Mutating a nanobody against a bacterial PIN domain nuclease

A bulky tryptophan stands out among the small and polar side chains of one largely helical patch on the target, the PIN domain nuclease of a bacterial toxin-antitoxin system. All structures and binding effects described here were computed rather than measured.

The target sequence was: MRLLLDTHVLLWWLDGDTRLTGEATEAIATAELAVVSAASCWEIGIKQAIGKLSGPADVEAEIADNGFTPLSISAGHALAAARLPDHHRDPFDRMLIAQGIAEGLTVVTRDPRFAEYGVPLLTT

The binder, a 115-residue nanobody, started as: EVQLVESGGGLVQAGESLRLSCAASGSISKISVMGWYRQPPGKQREGVAAILSNGKEFYAESVKGRFAISKANAKNTVYLQMNSLRPEDTAVYYCKVRVRGGPYWGQGTQVTVSS

Computed backbone of the complex, before any changes:
Amino acid sequence: MRLLLDTHVLLWWLDGDTRLTGEATEAIATAELAVVSAASCWEIGIKQAIGKLSGPADVEAEIADNGFTPLSISAGHALAAARLPDHHRDPFDRMLIAQGIAEGLTVVTRDPRFAEYGVPLLTT
Amino acid sequence: EVQLVESGGGLVQAGESLRLSCAASGSISKISVMGWYRQPPGKQREGVAAILSNGKEFYAESVKGRFAISKANAKNTVYLQMNSLRPEDTAVYYCKVRVRGGPYWGQGTQVTVSS
């Protein structure tokens, strides 16, 4: 499978958190490609700056160390995210949805609202 | 740069066993996942088994109870013990590691199981 990890899934993977289901953990471990968006790095950085997340000290190093593929945000991604229907308002999640569609990736998430956009999902 | 060398493939009869090995060499600082994949004739490559750095193991449903993954951390080597082989296990088997700067893939080793 070719996966795009949402921000919480990435953090749960890094922490060994049991909120990441056995099925999702297996999918990530056996995926041909596991992608982490710059949008998730941005969200983590914001939450750390405002004290809502203690998370990894160096998220870029953790992405590299785990053999995940970083994904930049293109102008096309940004415009697609902005033009999504108003089912979900979180700009980081909208970016992940837009990137999942544009790049042909299956999004790994616990958030059922992603399903409203028709992006391929692996629910955790 | 990481290089992967697979060995242990071959032709066997149904019900027999094989052990695959894959040694990783080069600039290896941390391996987060080691795994085995296979590509059956005319089909897409699929995951077979994986082992995490903490030792947790995962198996495709079709191989659970028959295949066992293991690793030798000191040698950066992953193994796949394949028991009770079936003709549908016929495929090119690949190892893959996830490390800094990767993932990296092996070149593959053929496993053929005759009935």
């Amino acid at each position: 499978m070719r996966l795009l990890l949402d921000t919480h899934v990435l953090l749960w993977w890094l922490d060994g958190d049991t909120r990441l289901t056995g099925e999702a953990t297996e999918a990530i471990a056996t995926a041909e490609l596991a992608v982490v968006s710059a949008a998730s790095c941005w969200e983590i950085g914001i939450k750390q700056a405002i004290g809502k997340l203690s998370g990894p000290a160096d998220v870029e190093a953790e992405i590299a160390d785990n053999g995940f593929t970083p994904l930049s945000i293109s102008a096309g991604h940004a415009l697609a995210a902005a033009r999504l229907p108003d089912h979900h308002r979180d700009p980081f999640d909208r970016m992940l949805i837009a990137q999942g569609i544009a790049e042909g990736l299956t999004v790994v998430t616990r958030d059922p609202r992603f399903a409203e956009y028709g992006v391929p999902l692996l629910t955790t | 740069e990481v290089q992967l060398v697979e060995s242990g493939g071959g032709l066997v009869q149904a019900g027999e066993s094989l052990r695959l090995s894959c040694a990783a060499s080069g600039s290896i600082s941390k391996i987060s996942v080691m795994g085995w994949y296979r590509q059956p004739p005319g089909k897409q490559r699929e995951g077979v088994a994986a082992i995490l750095s903490n030792g947790k193991e995962f198996y495709a449903e079709s191989v659970k109870g028959r295949f066992a993954i293991s690793k030798a951390n000191a040698k950066n080597t992953v193994y796949l013990q394949m028991n009770s082989l079936r003709p549908e296990d016929t495929a090119v088997y690949y190892c893959k590691v996830r490390v800094r700067g990767g993932p990296y893939w092996g070149q593959g080793t053929q496993v053929t199981v005759s009935s």

Numbering is sequential along each chain and follows no antibody scheme. Each mutant was made from, and compared with, the parent sequence, meaning the best binder up to that point.

Tyr59→His/Gly102→His, in CDR2 and CDR3, was expected to weaken binding. Neither the starting nanobody nor this mutant could be placed reliably on the target, so no contact explained the loss.

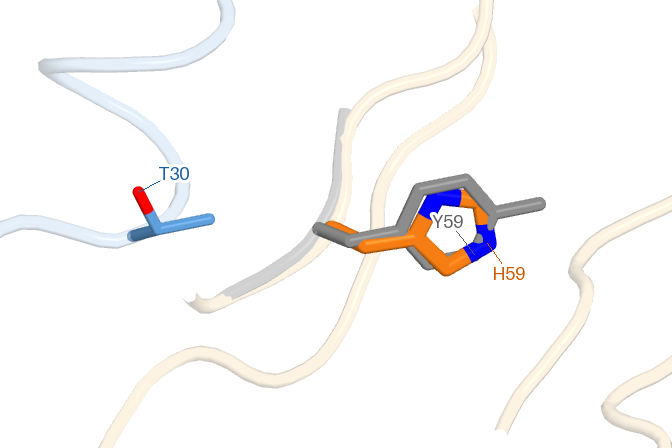
Tyr59→His near target Thr30, with the old binder overlaid on the new pose, the old side chain gray, the new orange and the target blue. Here and below, any dashes link polar atoms that lie close in one sampled model; only those that persist from model to model count as bonds in the text.

Ser32→Ala, in CDR1, left predicted binding about equal to that of the parent sequence. The pose stayed uncertain without the hydroxyl, and the mutation was not kept.

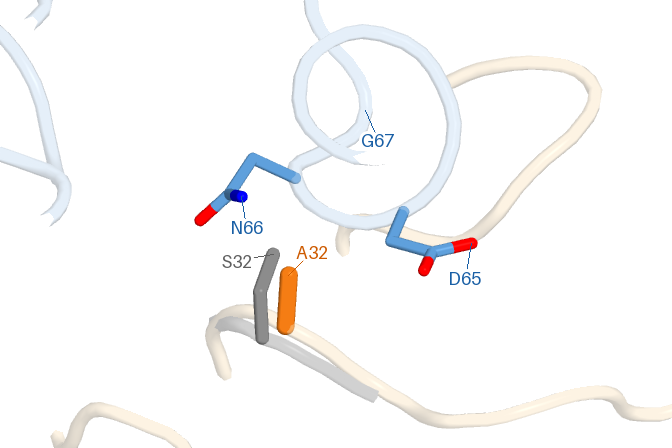
Ser32→Ala near target Asp65, Asn66 and Gly67.

With Leu52→Gln/Arg98→Phe, the modelled grip loosened. CDR2 gained a polar group and CDR3 lost a charge, but there was no trustworthy pose in which to interpret either change.

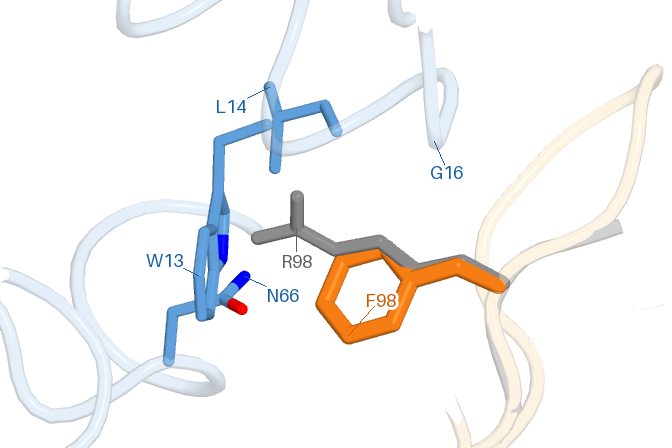
Arg98→Phe near target Trp13 and Asn66, with the old binder overlaid on the new pose.

Arg100→Phe made computed binding deteriorate. This exchange of a CDR3 charge for an aromatic ring also left the pose unresolved.

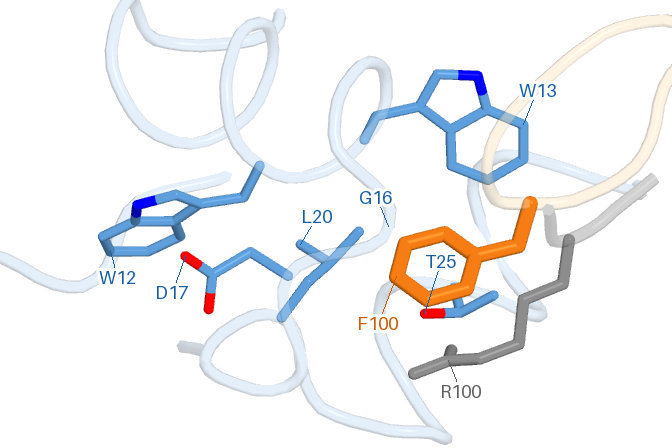
Arg100→Phe near target Trp12, Trp13 and Leu20, with the old binder overlaid on the new pose.

Ser32→Ala/Lys96→Leu was expected to make binding far stronger, and became the parent sequence. A defined pose emerged, with binder Ala32 against target Asn66 and Leu96, in CDR3, against target Thr30. Since Ala32 alone had changed little, the leucine apparently made the difference, possibly with the alanine's help. It probably suited the threonine's methyl group better than a charged lysine did.

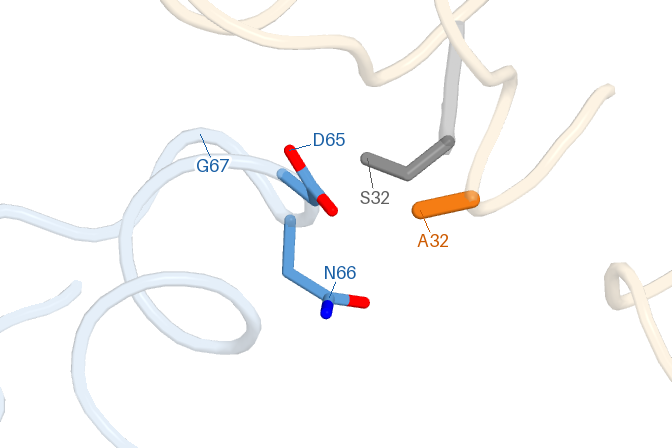
Ser32→Ala in the double mutant, near target Asp65, Asn66 and Gly67.

Leu52→Val gave a predicted interface worse than that of the parent sequence. The leucine had rested on target Trp13, which the shorter valine only grazed. Although binder Leu96 gained contact with target Ala29, binder Arg98 and Val99 lost hydrogen bonds to the target backbone at Asn66 and Gly67, respectively.

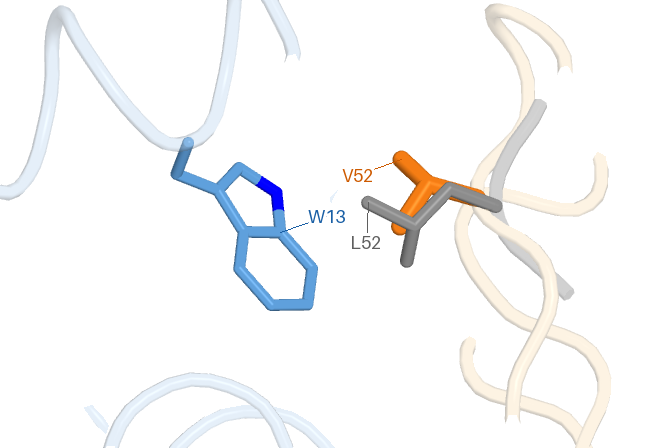
Leu52→Val beside target Trp13.

With Phe58→Gly, in CDR2, the modelled grip tightened greatly, and the mutation was kept. The ring had lain against target Gly22 and Thr25, which glycine hardly reached. Elsewhere, binder Leu52 met target Thr25, and hydrogen bonds formed between the binder's Val48 backbone and target Glu26, and between binder Lys56 and the target's Leu20 backbone. Removing the ring probably let this face settle closer, outweighing losses that included binder Lys30's salt bridge with target Glu62.

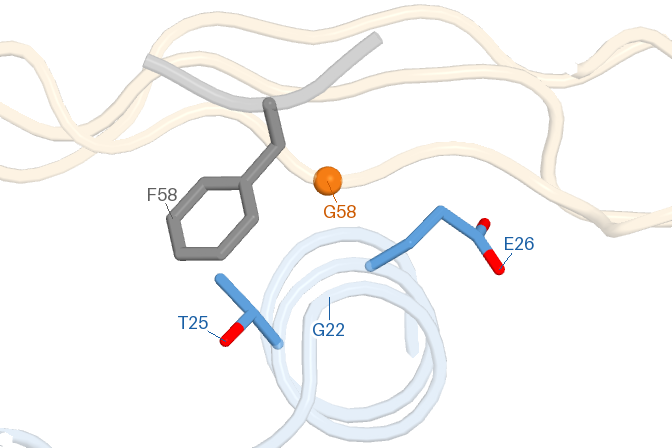
Phe58→Gly beside target Gly22, Thr25 and Glu26.

Ala32→Tyr made computed binding deteriorate sharply. The alanine's contact with target Asn66 gave way to packing and a hydrogen bond with target Asp65. The ring was probably too bulky here for that bond to compensate.

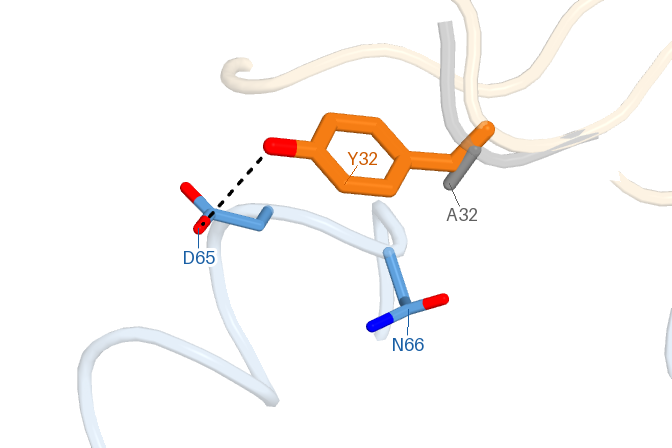
Ala32→Tyr beside target Asp65 and Asn66.

Val33→Met/Lys56→Thr was expected to make binding much weaker. In CDR1, Val33 had touched both Trp13 and Ala29 of the target, whereas methionine kept only Ala29. Binder Lys56 had hydrogen-bonded to target Thr25 and the backbone of Asp17 and Leu20, whereas the shorter threonine found no stable partner. Either loss could have been responsible.

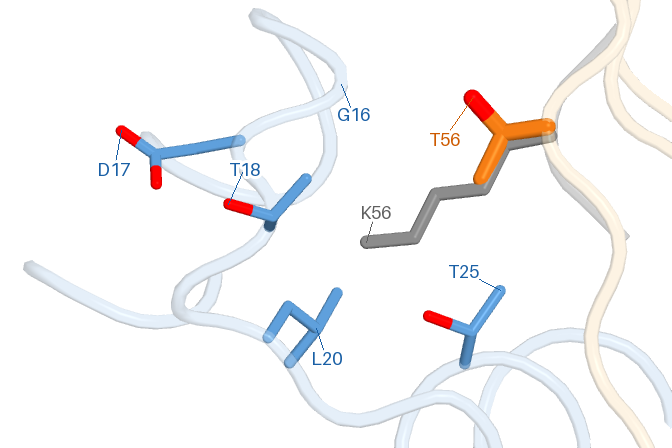
Lys56→Thr near target Asp17, Leu20 and Thr25.

Leu52→Val/Gly58→Ala gave a predicted interface better than that of the parent sequence, and both mutations were carried forward. Ala58 nestled against target Thr25 and Glu26, which glycine had only brushed. Val52 held target Trp13 but gave up Thr25, and binder Lys56 lost its bond to target Asp17. Valine had been unfavorable alongside Phe58, so its value may have depended on position 58, or the added methyl there may have outweighed its cost.

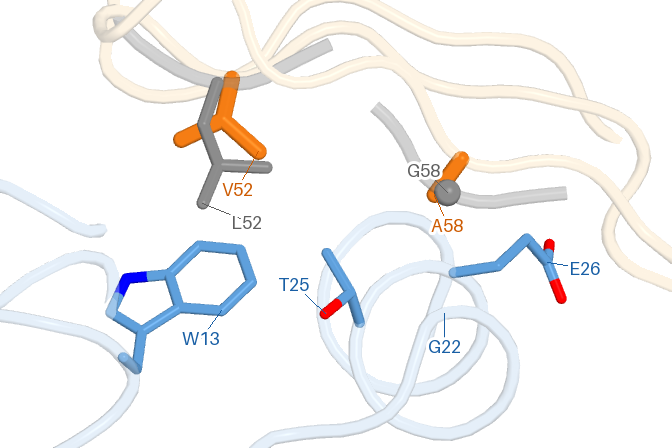
Leu52→Val/Gly58→Ala beside target Trp13, Gly22, Thr25 and Glu26.

With Arg98→Gln/Pro103→Asp, both in CDR3, the modelled grip loosened greatly. Arg98 had hydrogen-bonded to the target backbone at Ile28, Ala29, Ala31 and Gly67, while Pro103 had skimmed target Glu32 and Gly67. The mutant had no dependable pose. Glutamine probably could not replace the arginine's spread of donors, and aspartate may have been repelled by Glu32.

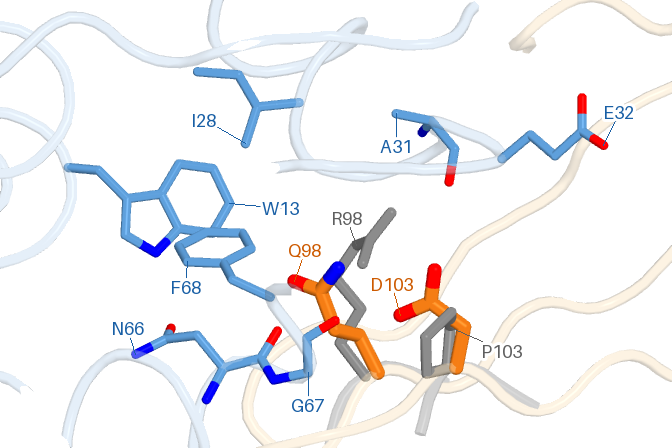
Arg98→Gln/Pro103→Asp overlaid on the earlier pose, near target Ile28, Ala31, Glu32 and Gly67.

Gly101→Val made computed binding fall steeply. The glycine had lightly touched target Ala64, and valine made no lasting contact. So small a change hardly explained the result, but CDR3 may have needed glycine's backbone freedom.

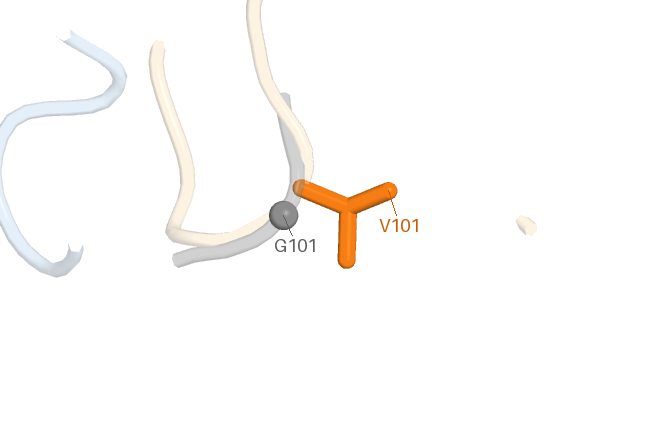
Gly101→Val, with no target residue close enough to draw.

Lys56→Leu/Gly102→His was expected to weaken binding severely, and the pose became uncertain. Leucine could not supply the lysine's hydrogen bonds to target Leu20 and Thr25, while histidine added bulk where glycine had just reached target Gly67. The two effects could not be separated.

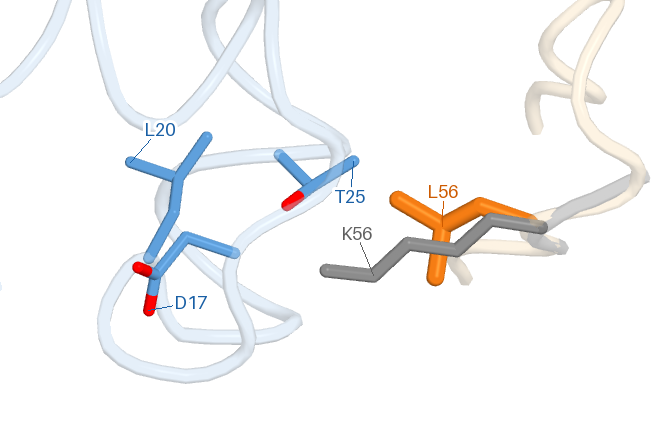
Lys56→Leu overlaid on the earlier pose, near target Asp17, Leu20 and Thr25.

Lys56→Ser/Arg100→Met gave a predicted interface far worse than that of the parent sequence. Serine held none of the lysine's contacts. Methionine still lay against target Ala64 and Asp65 but lacked the arginine's salt bridge to Asp65. Binder Arg45 also lost its hydrogen bond to the target's Thr30 backbone, so several missing polar links may have contributed.

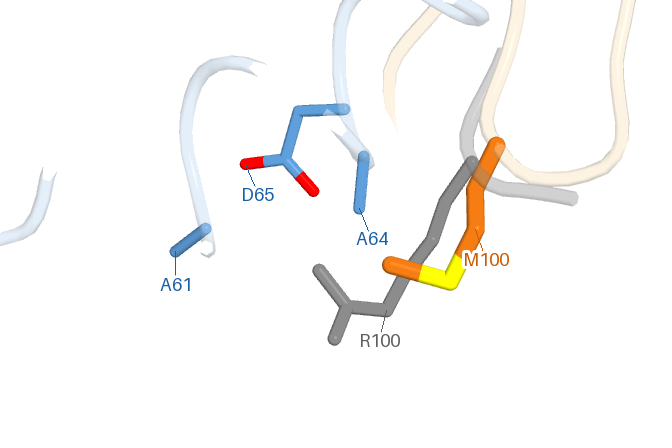
Arg100→Met beside target Ala61, Ala64 and Asp65.

With Gly102→Leu, the modelled grip loosened drastically, and no reliable pose remained. The glycine's contact with target Gly67 had been marginal, so this single mutation suggested a need for space or flexibility in the loop.

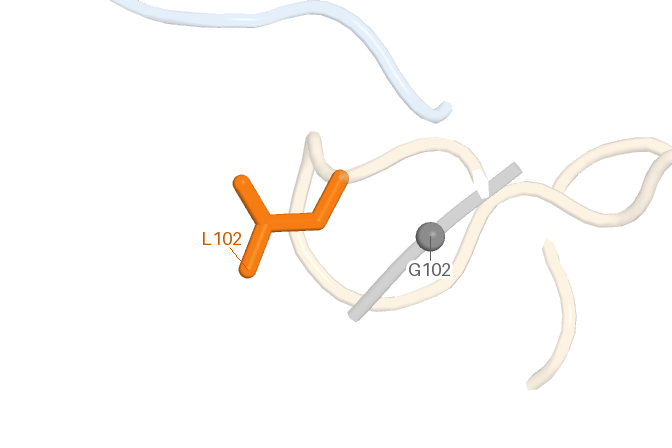
Gly102→Leu, with no target residue near enough to show.

Arg98→Leu/Arg100→His made computed binding deteriorate badly, and the nanobody could no longer be placed with confidence. Leucine had no side-chain donors for the target backbone, and histidine, shorter and mostly neutral, was probably a poor partner for target Asp65.

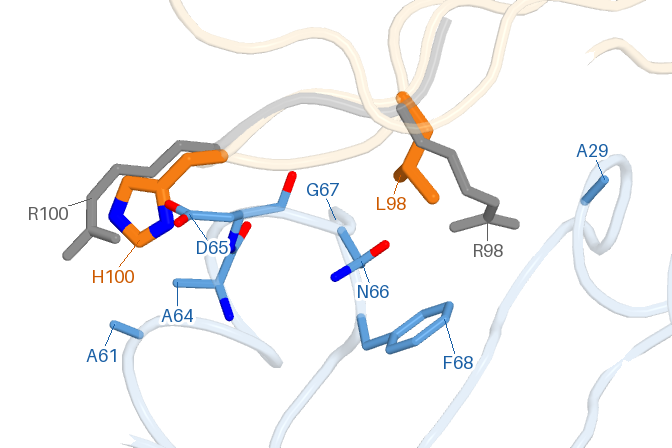
Arg98→Leu/Arg100→His overlaid on the earlier pose, near target Ala29, Asp65, Asn66 and Gly67.

Val33→Gln/Leu96→Ile was expected to make binding far weaker. Both positions kept their partners, and glutamine added a hydrogen bond to the target's Asn66 backbone. However, binder Arg98 lost contact with target Ala29 and traded its hydrogen bond to Gly67 for packing, while binder Trp105 left target Glu32. The new shapes may have displaced their neighbors.

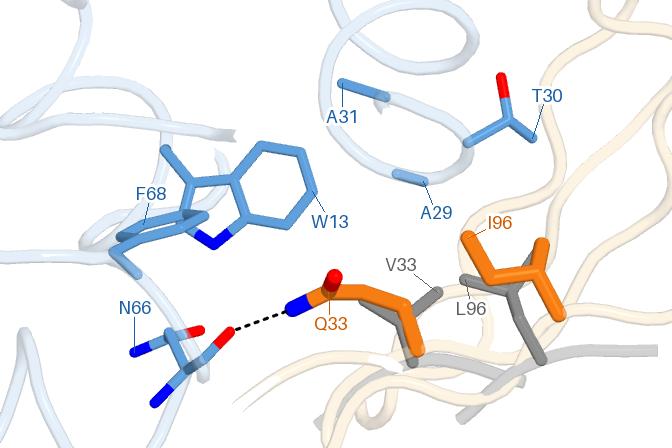
Val33→Gln/Leu96→Ile beside target Trp13, Ala29, Thr30 and Asn66.

Val33→Ile/Gly102→Ala gave a predicted interface far poorer than that of the parent sequence, with no settled pose. Each residue grew by only one carbon, suggesting little tolerance where the valine met target Trp13 and Ala29, at the CDR3 glycine, or both.

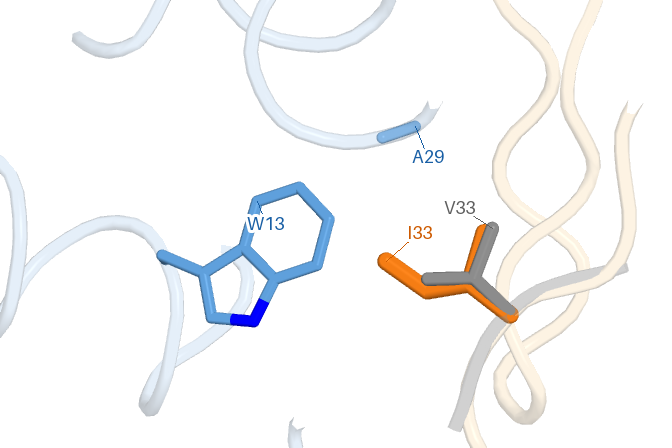
Val33→Ile overlaid on the earlier pose, near target Trp13 and Ala29.

The best design overall carried Ser32→Ala/Leu52→Val/Phe58→Ala/Lys96→Leu. It had a confidently modelled interface and was predicted to bind far better than the starting nanobody.

Its sequence was: EVQLVESGGGLVQAGESLRLSCAASGSISKIAVMGWYRQPPGKQREGVAAIVSNGKEAYAESVKGRFAISKANAKNTVYLQMNSLRPEDTAVYYCLVRVRGGPYWGQGTQVTVSS

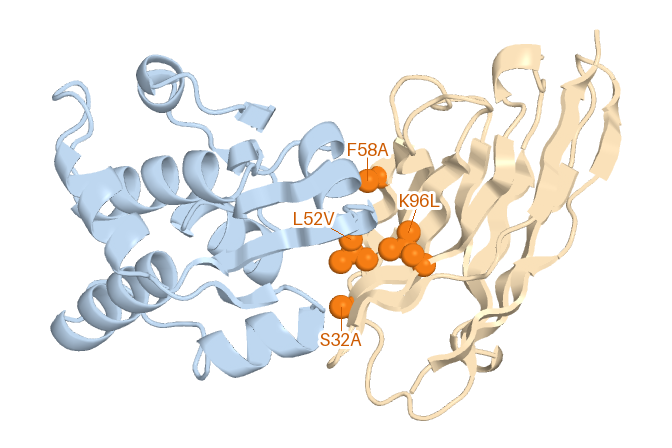
The final complex, with the target pale blue, the binder pale orange and side chains that differ from the start as orange spheres.

Against this target, the predictions favored compact nonpolar side chains combined with long, basic hydrogen-bond donors. The binder's nonpolar contacts came from Val33 and Val52 on target Trp13, Leu96 on target Thr30, Ala32 on target Asn66, and Ala58 on target Thr25 and Glu26. Among the donors, binder Lys56 reached target Thr25 and the Leu20 backbone, binder Arg98 tied together the target backbone around Ala29 and Gly67, and binder Arg100 paired with target Asp65. In the defined pose these three were only ever mutated in pairs of changes, so their individual importance remained an inference. Framework residues Arg45, Val48 and Trp105 added contacts along target Glu26, Thr30 and Glu32.

The predictions argued against aromatic rings at binder positions 32 and 58, lysine at 96, and replacing the glycines at 101 and 102. Every mutant that enlarged Val33 or replaced Lys56, Arg98 or Arg100 also fared worse. They favored keeping those long donors and using small side chains where the two surfaces came close.